Engineering a nanobody against a streptococcal trehalose PTS protein

The starting design was a nanobody of 116 residues, modelled with its three binding loops (CDR1, CDR2 and CDR3) and part of its framework resting against the target, a sequence from the IIABC components of the Streptococcus trehalose PTS system. All structures and changes in binding described here came from computation, and none was measured.

Target sequence: MNHEPVELTSVEIISPLTGQVKELSQATDPIFASGVMGQGLVIEPSQGELTSPVNGTVTVLFPTKHAIGIVSDEGVELLIHIGMDTVGLDGKGFESLVVQGDHVTVGQQLIRFDMDVIKAAGLVTETPVIITNQDAYTATIPGTYPTTIQAGASLMVATRI

Starting nanobody: QVQLVESGGGLVQPRGSLRLSCAASGFISNFLVMSWYRQAPGKEREMVSTINLRRDATNYSDSVKGRFTISRDNAKNTVYLHMNSLKPEDTAVYYCNAFSFAPNPWGQGTQVTVSS

In silico complex, binder last:
């Protein structure tokens, strides 16, 4: 019997946040809700700590640190955008623990954010977690609507097309 | 840093056409998504059309589907909005922005006026 090495065709996307999971179509910003950015989920965080969902490389750290792009070691491209319109805070309430180009591992702390600062500005904390290269990976997302997730639990699976 | 300048607006008859341009002072390849918004007097700014600069995926509001087309020219660092079959309700100032890139994303915009 010939044992071929198992080529990684699936990447588990670990929840980067603790909070309530909602369908992406329920996002308030149509750029996310329309799917033009890709497929994924929205997490309404209960805590202001963002951790890495994959082993990978930080490909973009937005200048105001409200959003981060990561490519997994397998090639899954992810965008995590903390809150809606939070670029307008000009970095207030956001602290990055990484820089662009860093290699990160699952569960590694990436960004600390102050939910009170966001809410005091009248902004929502809805946080899309998006696979942006859905021409290369298909997402398997739970079919149930709102549920609670802990950071570190399995959020969704990206499978190479 | 990167600045976006809208142009191409004007006065046009109903059922007429215009092409708006959104010219960037830097590389649009640094952005993921660029969008057109519009704001009529007394109304909130609303999304019109969006383009994913990596995948060419596009989105349109229901009010403009089938009439407007968003496109890009990376060599010119420019995104376009091709507007056809214009209606009086399309009258507004049109703005472009790069999604979530800068705290103050709005420029002066370009006025589109549709009247007979």
């Amino acid at each position: 019997m010939n044992h071929e090495p198992v080529e990684l065709t699936s990447v588990e996307i670990i929840s980067p946040l603790t909070g309530q999971v909602k369908e992406l179509s329920q996002a308030t910003d149509p750029i996310f809700a329309s799917g033009v950015m890709g497929q994924g989920l929205v997490i309404e965080p209960s805590q202001g700590e963002l951790t890495s969902p994959v082993n990978g490389t930080v490909t973009v750290l937005f200048p105001t640190k409200h959003a981060i792009g990561i490519v997994s070691d397998e090639g899954v491209e992810l965008l995590i955008h903390i809150g809606m319109d939070t670029v307008g805070l000009d970095g207030k309430g956001f602290e990055s623990l990484v820089v662009q180009g860093d290699h990160v591992t699952v569960g590694q702390q990436l960004i600390r954010f102050d939910m009170d600062v966001i809410k005091a500005a009248g902004l929502v904390t809805e946080t899309p977690v998006i696979i942006t290269n859905q021409d290369a990976y298909t997402a398997t997302i739970p079919g149930t609507y709102p549920t609670t997730i802990q950071a570190g639990a399995s959020l969704m699976v990206a499978t190479r097309i | 840093q990167v600045q976006l300048v809208e142009s191409g607006g004007g006065l046009v008859q109903p059922r007429g056409s215009l092409r708006l341009s959104c010219a960037a002072s830097g590389f649009i390849s640094n952005f993921l998504v660029m969008s057109w918004y519009r704001q009529a007097p007394g109304k909130e700014r609303e999304m019109v059309s969006t383009i994913n600069l990596r995948r060419d995926a596009t989105n349109y509001s229901d009010s403009v589907k089938g009439r407007f087309t968003i496109s890009r020219d990376n060599a010119k660092n420019t995104v376009y909005l091709h507007m056809n079959s214009l209606k009086p309700e399309d009258t507004a100032v049109y703005y472009c922005n790069a999604f979530s890139f800068a705290p103050n994303p709005w420029g002066q915009g370009t006025q589109v006026t549709v009247s007979s």

Residues are numbered sequentially along each chain, without an antibody numbering scheme. In CDR1, Leu32 lay against the target's Met37 and Leu79, and Val33 against its Ile31 and Met37. Framework Met47 met target Pro30. In CDR2, Thr50, Asn52 and Asn59 gathered around target Val36, while Arg55 formed salt bridges with target Glu77 and Asp135. In CDR3, Phe99 nestled against the target's Ile31, Phe32 and His81, Ser100 hydrogen-bonded to its His66 and His81, and Pro103 rested on its Val87 and Asp90.

The first mutant combined T50L, S100L and P103I, and it ranked about level with the start. Leu50 covered target Val36 as threonine had. Leu100 gave up the serine's hydrogen bonds and only brushed target Phe62, while Ile103 kept just a faint contact with target Val87. The original contacts of Ser100 and Pro103 therefore seemed dispensable, but the substitutions were not carried forward.

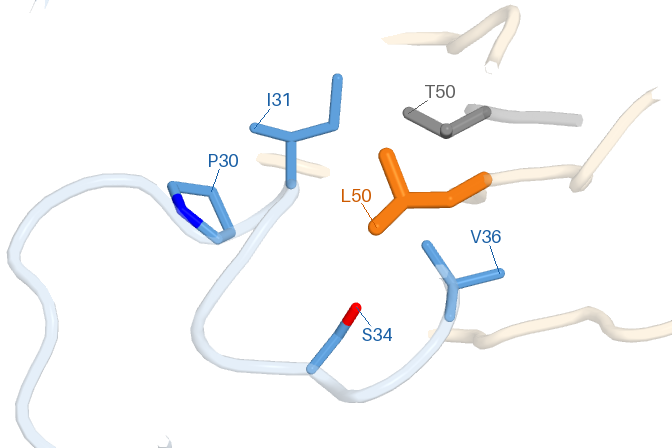
T50L is shown with the old side chain in gray, the new one in orange, and target Pro30, Ile31, Ser34 and Val36 in blue. Throughout, dashed lines are the polar contacts of just the one model drawn; the discussion ignores those that don't recur across predictions.

Together, S35K, R55L, F99V and S100F were predicted to diminish binding greatly. The mutant could not be placed reliably on the target, so only the old contacts offered clues. Leucine could not replace the salt bridges of Arg55, valine lacked the ring of Phe99, and phenylalanine lacked the hydroxyl of Ser100. Lysine also added a charge where CDR1 Ser35 had grazed the target's nonpolar Ile31.

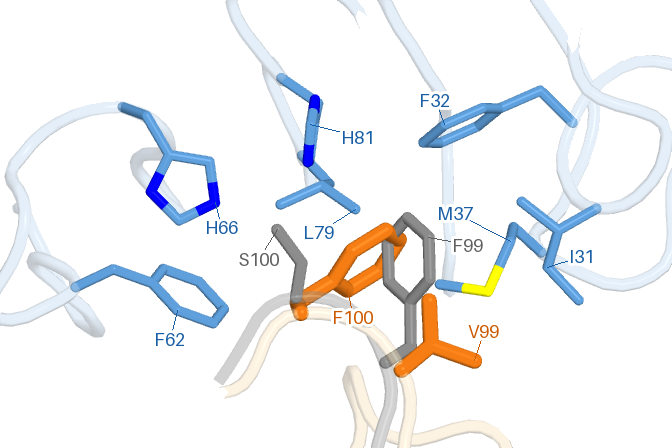
S100F and F99V are shown with target Ile31, Phe32, Phe62, His66 and His81.

A mutant carrying R55S, S100R and P103S ranked far worse than the start and had no dependable binding geometry. Phe99 was intact, and positions 100 and 103 had already tolerated other side chains, which cast suspicion on the loss of Arg55 from the target's acidic patch. A bulky, charged Arg100 near the target's histidines could also have contributed.

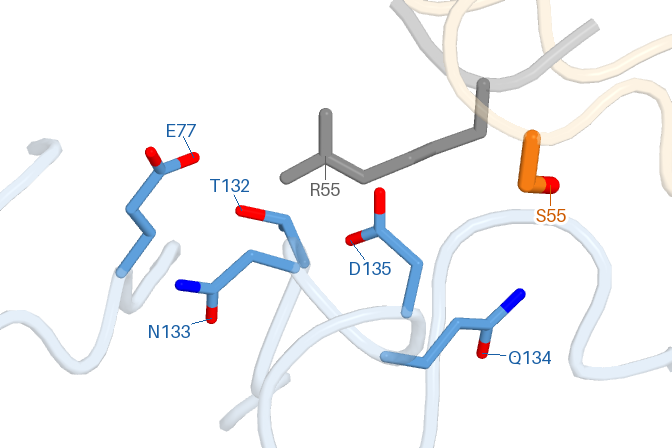
R55S is shown beside target Glu77, Asn133 and Asp135.

The set R54K, R55H and P103Y was predicted to be very harmful, and its placement was uncertain. Lysine preserved the charge of Arg54, which had scarcely reached target Glu77. Histidine, shorter than arginine and mostly neutral, was probably a poor replacement for the salt bridges at position 55, although the large tyrosine in CDR3 could not be ruled out.

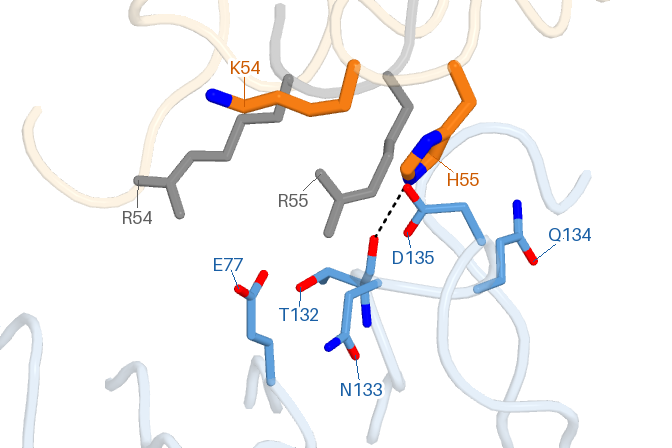
R55H and R54K are shown with target Glu77 and the loop from Thr132 to Asp135.

With T50V, R55N, N59Q and F99L, the nanobody ranked worse. Val50 still lay on target Val36, but Gln59 lost that contact and kept only target Ser34. Asn55 made no salt bridges and merely skimmed target Gln134. Leu99 met the target's Phe32 and Met37 but no longer its Ile31 or His81. The interface had thinned in several places, any of which might have mattered.

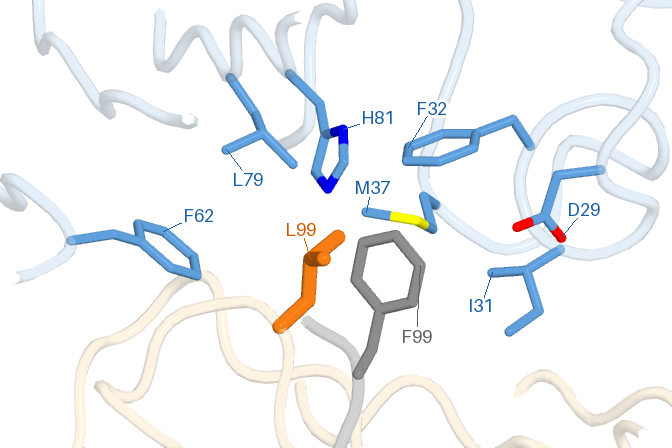
F99L is shown among target Ile31, Phe32, Met37 and His81.

On its own, F99Q was predicted to diminish binding sharply, and no convincing complex emerged. Here the effect belonged to one position. A flexible, polar amide was presumably ill suited to the largely nonpolar site that the ring had occupied between target Ile31, Phe32 and His81.

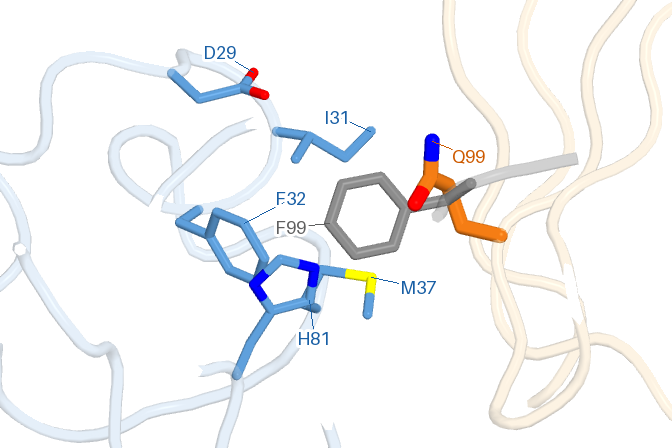
F99Q is shown with target Asp29, Ile31, Phe32, Met37 and His81.

The combination of L32A, F99L and S100A ranked far worse, leaving the nanobody's position in doubt. Each substitution trimmed a contacting side chain: Leu32 from target Met37 and Leu79, Phe99 from its nonpolar site, and Ser100 from the target's histidines. The combined loss of packing was a likely cause.

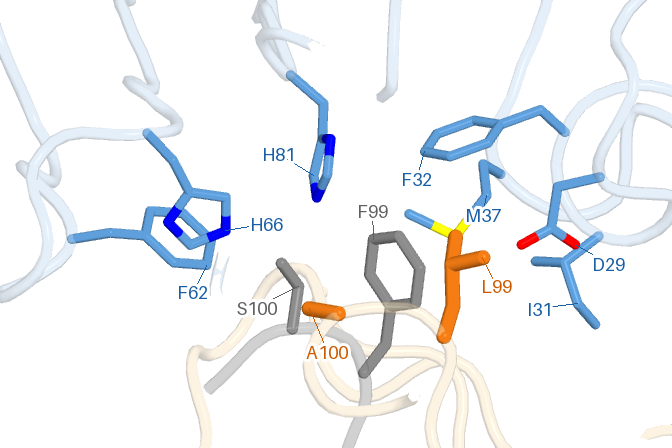
F99L and S100A are shown near target Ile31, Phe32, His66 and His81.

Introducing V33I, R55I and F99L was predicted to be very harmful. No trustworthy arrangement was found, but the mutant plainly lacked both the charge facing target Glu77 and Asp135 and the ring facing target Phe32. Any crowding from the larger Ile33 could not be separated from those losses.

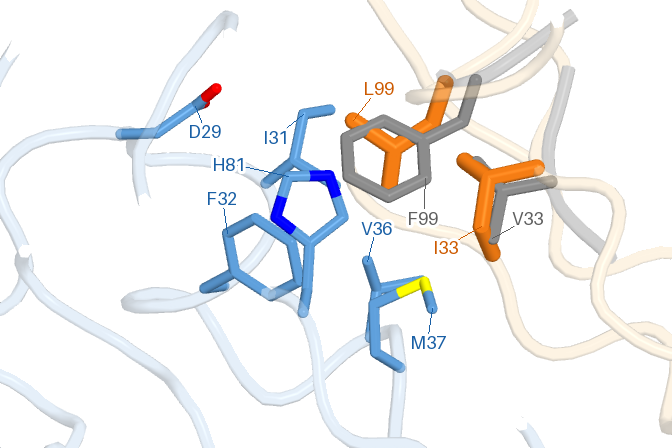
F99L and V33I are shown with target Ile31, Phe32, Val36 and Met37.

Another mutant, with R55I, T58D, N59D and F99L, ranked far worse and could not be positioned with confidence. It removed the same charge and ring, and it put aspartates where Thr58 had grazed target Val36 and Asn59 had lain on target Ser34 and Val36. Carboxylates are costly to bury against a nonpolar side chain, which may have added to the damage.

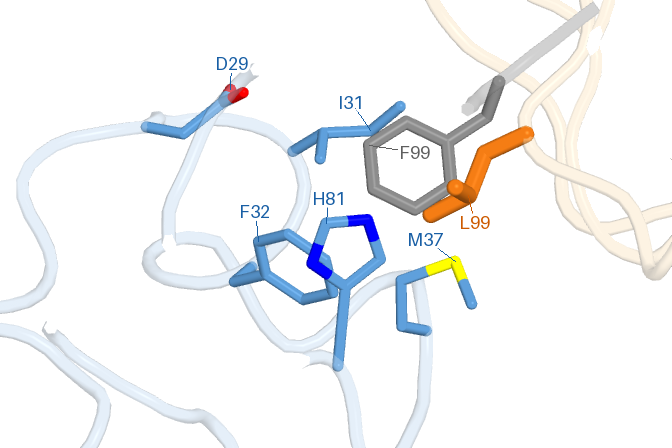
F99L is shown beside target Asp29, Ile31, Phe32, Met37 and His81.

The substitutions V33M, T50L, N59V and F99I were predicted to diminish binding severely. All altered side chains that had faced the target's stretch from Ile31 to Met37, and no reliable complex was obtained. Leu50 had been tolerated earlier, making the other changes likelier causes. Keeping Arg55 was not enough to compensate.

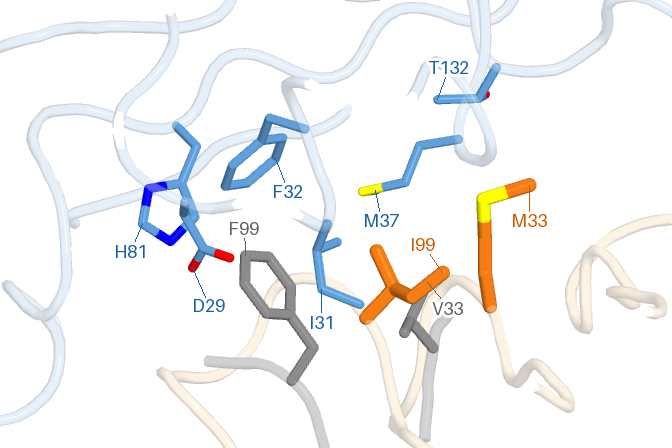
F99I and V33M are shown with target Ile31, Phe32, Met37, His81 and Thr132.

Tested alone, F99I ranked far worse, again without a credible placement. Because isoleucine is strongly hydrophobic, nonpolar character alone evidently did not satisfy this site. Target Ile31, Phe32 and His81 seemed to favor the reach and flat face of an aromatic ring.

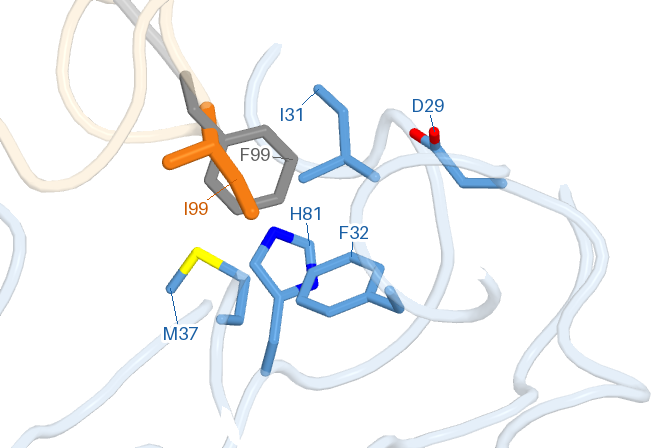
F99I is shown among target Ile31, Phe32, Met37 and His81.

The single CDR3 substitution F101L was predicted to boost binding greatly, and this mutant replaced the start as the best design so far. Local contacts did not explain the gain, since Phe101 had only brushed target Pro63 and Val87, and Leu101 only brushed Val87. Elsewhere, the nanobody's Phe31 gained packing against target Val60, Gly69 and Leu78, while its Leu32 left target Met37. The smaller side chain may have let the loops settle differently.

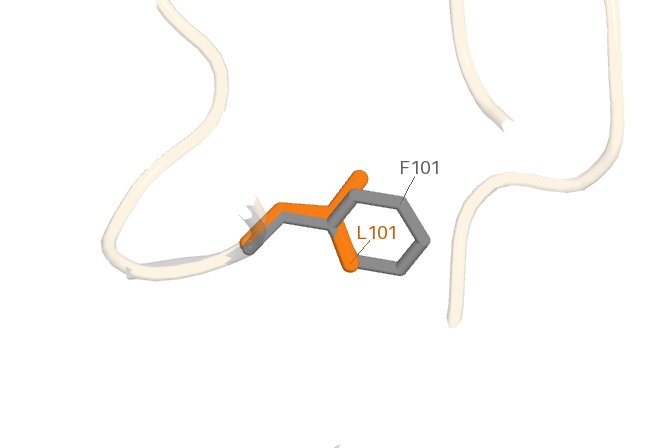
F101L is shown with no target residue near enough to be drawn.

Added to that design, F31I, T50P and R55Y ranked better and were carried forward. The nanobody shifted on the target. Its new Ile31 made no lasting contact, and Pro50 stayed on target Val36. Tyr55 gave up the salt bridges but lay along target Asn133, Gln134 and Asp135 and hydrogen-bonded to Asp135, so a positive charge at this position was not indispensable. Nanobody Val33 and Met47 gained packing on target Val36 and Ile31, respectively, and Asn59 hydrogen-bonded to the backbone of target Ser34, while Ser100 lost its bonds to the target's histidines. A closer fit around target Ile31 to Val36 may have outweighed the losses, but no single substitution could be credited.

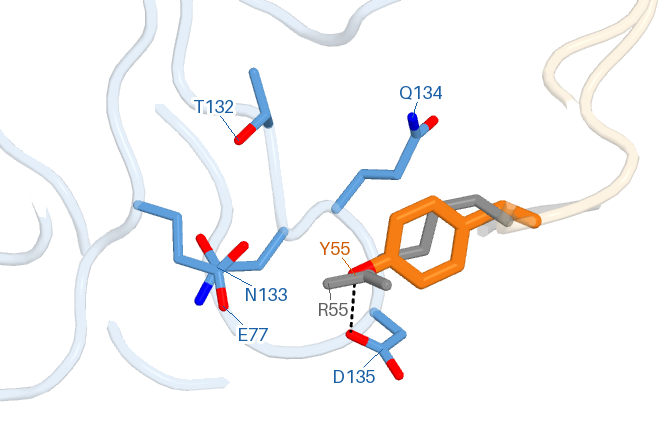
R55Y is shown with target Glu77, Asn133, Gln134 and Asp135.

Next, L101V was predicted to be harmless but brought no clear gain, so leucine stayed. In the shifted complex, Leu101 lay against target Val60 and Phe62, whereas the shorter valine reached only Phe62. The contact with Val60 apparently counted for little.

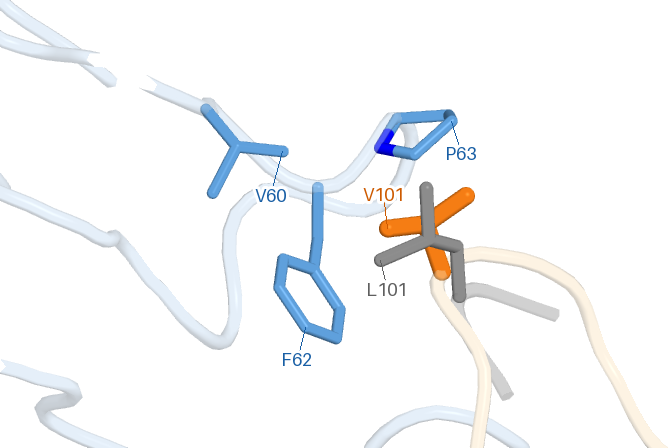
L101V is shown beside target Val60, Phe62 and Pro63.

The mutant with V33A, Y55R, D56P and P103G was predicted to be helpful and became the best design so far. Restored Arg55 again bridged to target Glu77 and Asp135, while neighboring Arg54 lost a salt bridge it had by then formed with Glu77. Ala33 kept only light contact with target Ile31 and Met37, as did Gly103 with target Val87. Framework Tyr37 gained packing on target Pro30, and Asn59 lost packing on target Ser34. Neither Asp56 nor Pro56 engaged the target steadily, though proline may have stiffened CDR2 or helped by removing a negative charge near an acidic surface. The individual contributions remained unresolved.

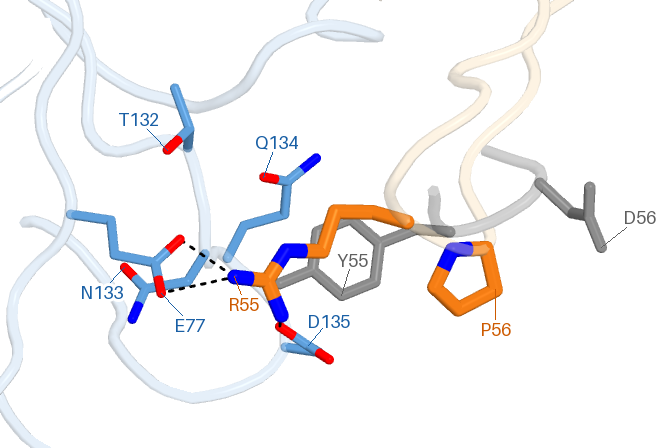
Y55R and D56P are shown with target Glu77, Asn133 and Asp135.

The substitution T58S left the ranking essentially unchanged and was not kept. Threonine and serine both just grazed target Val36, suggesting that the methyl group at this CDR2 position did little.

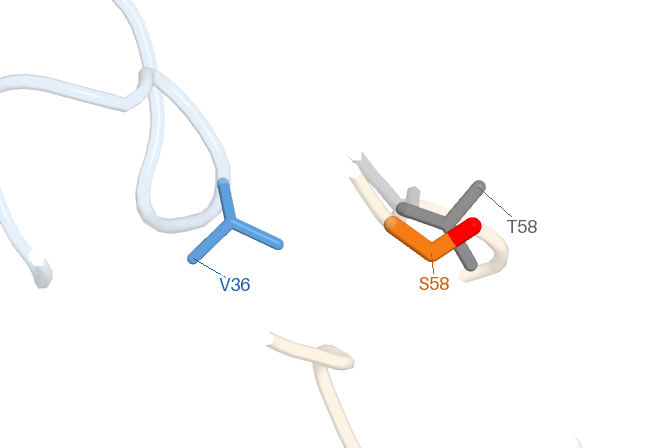
T58S is shown next to target Val36.

Combining A33L, I51V and R55Q was predicted to diminish binding greatly, and the mutant had no well-defined position on the target. Neutral glutamine could not reproduce the salt bridges of Arg55, and leucine may have crowded target Ile31 and Met37. Ile51 had hardly reached target Val36, so any effect of shortening it was probably indirect.

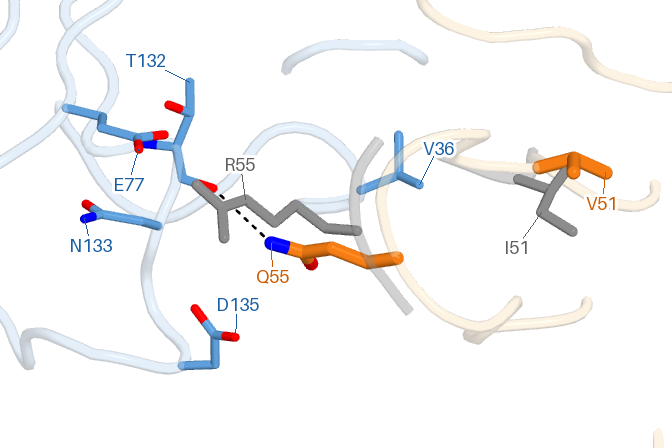
R55Q and I51V are shown with target Val36, Glu77, Asn133 and Asp135.

The best design overall thus carried F31I, V33A, T50P, D56P, F101L and P103G, with arginine back at position 55. It ranked far better than the start, and its interface was predicted with confidence.

Final nanobody: QVQLVESGGGLVQPRGSLRLSCAASGFISNILAMSWYRQAPGKEREMVSPINLRRPATNYSDSVKGRFTISRDNAKNTVYLHMNSLKPEDTAVYYCNAFSLAGNPWGQGTQVTVSS

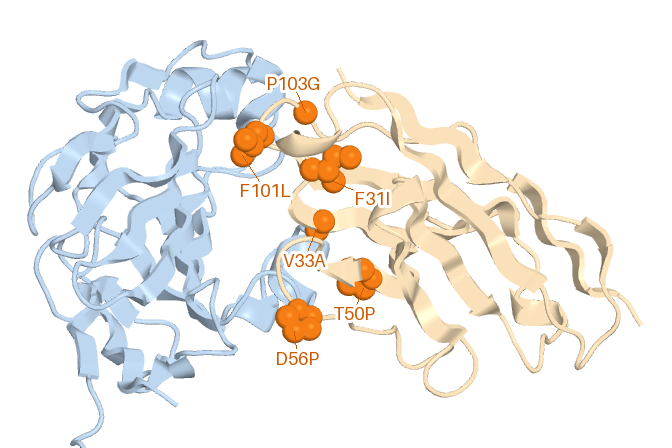
The whole final complex is shown with the target in pale blue, the nanobody in pale orange, and the side chains that differ from the start as orange spheres.

The predictions favored a binder with phenylalanine at position 99, set against target Ile31, Phe32, Met37 and His81, and a modest aliphatic side chain at 101, leucine or valine, near target Phe62. These preferences had the firmest support because single substitutions tested them. Evidence from combined substitutions favored arginine at 55 to pair with target Glu77 and Asp135, with tyrosine a workable alternative, perhaps because both are long and can donate a hydrogen bond. Around these positions, binder Leu32, Tyr37, Met47 and Pro50 covered the target's nonpolar Pro30, Ile31, Val36 and Met37, while Asn52 and Asn59 hydrogen-bonded to the target's backbone.

The predictions argued against aliphatic or polar replacements for the binder's Phe99 and against phenylalanine at 101. Less certainly, since these changes never came alone, they also disfavored shorter side chains at 55 and anything larger than valine at 33.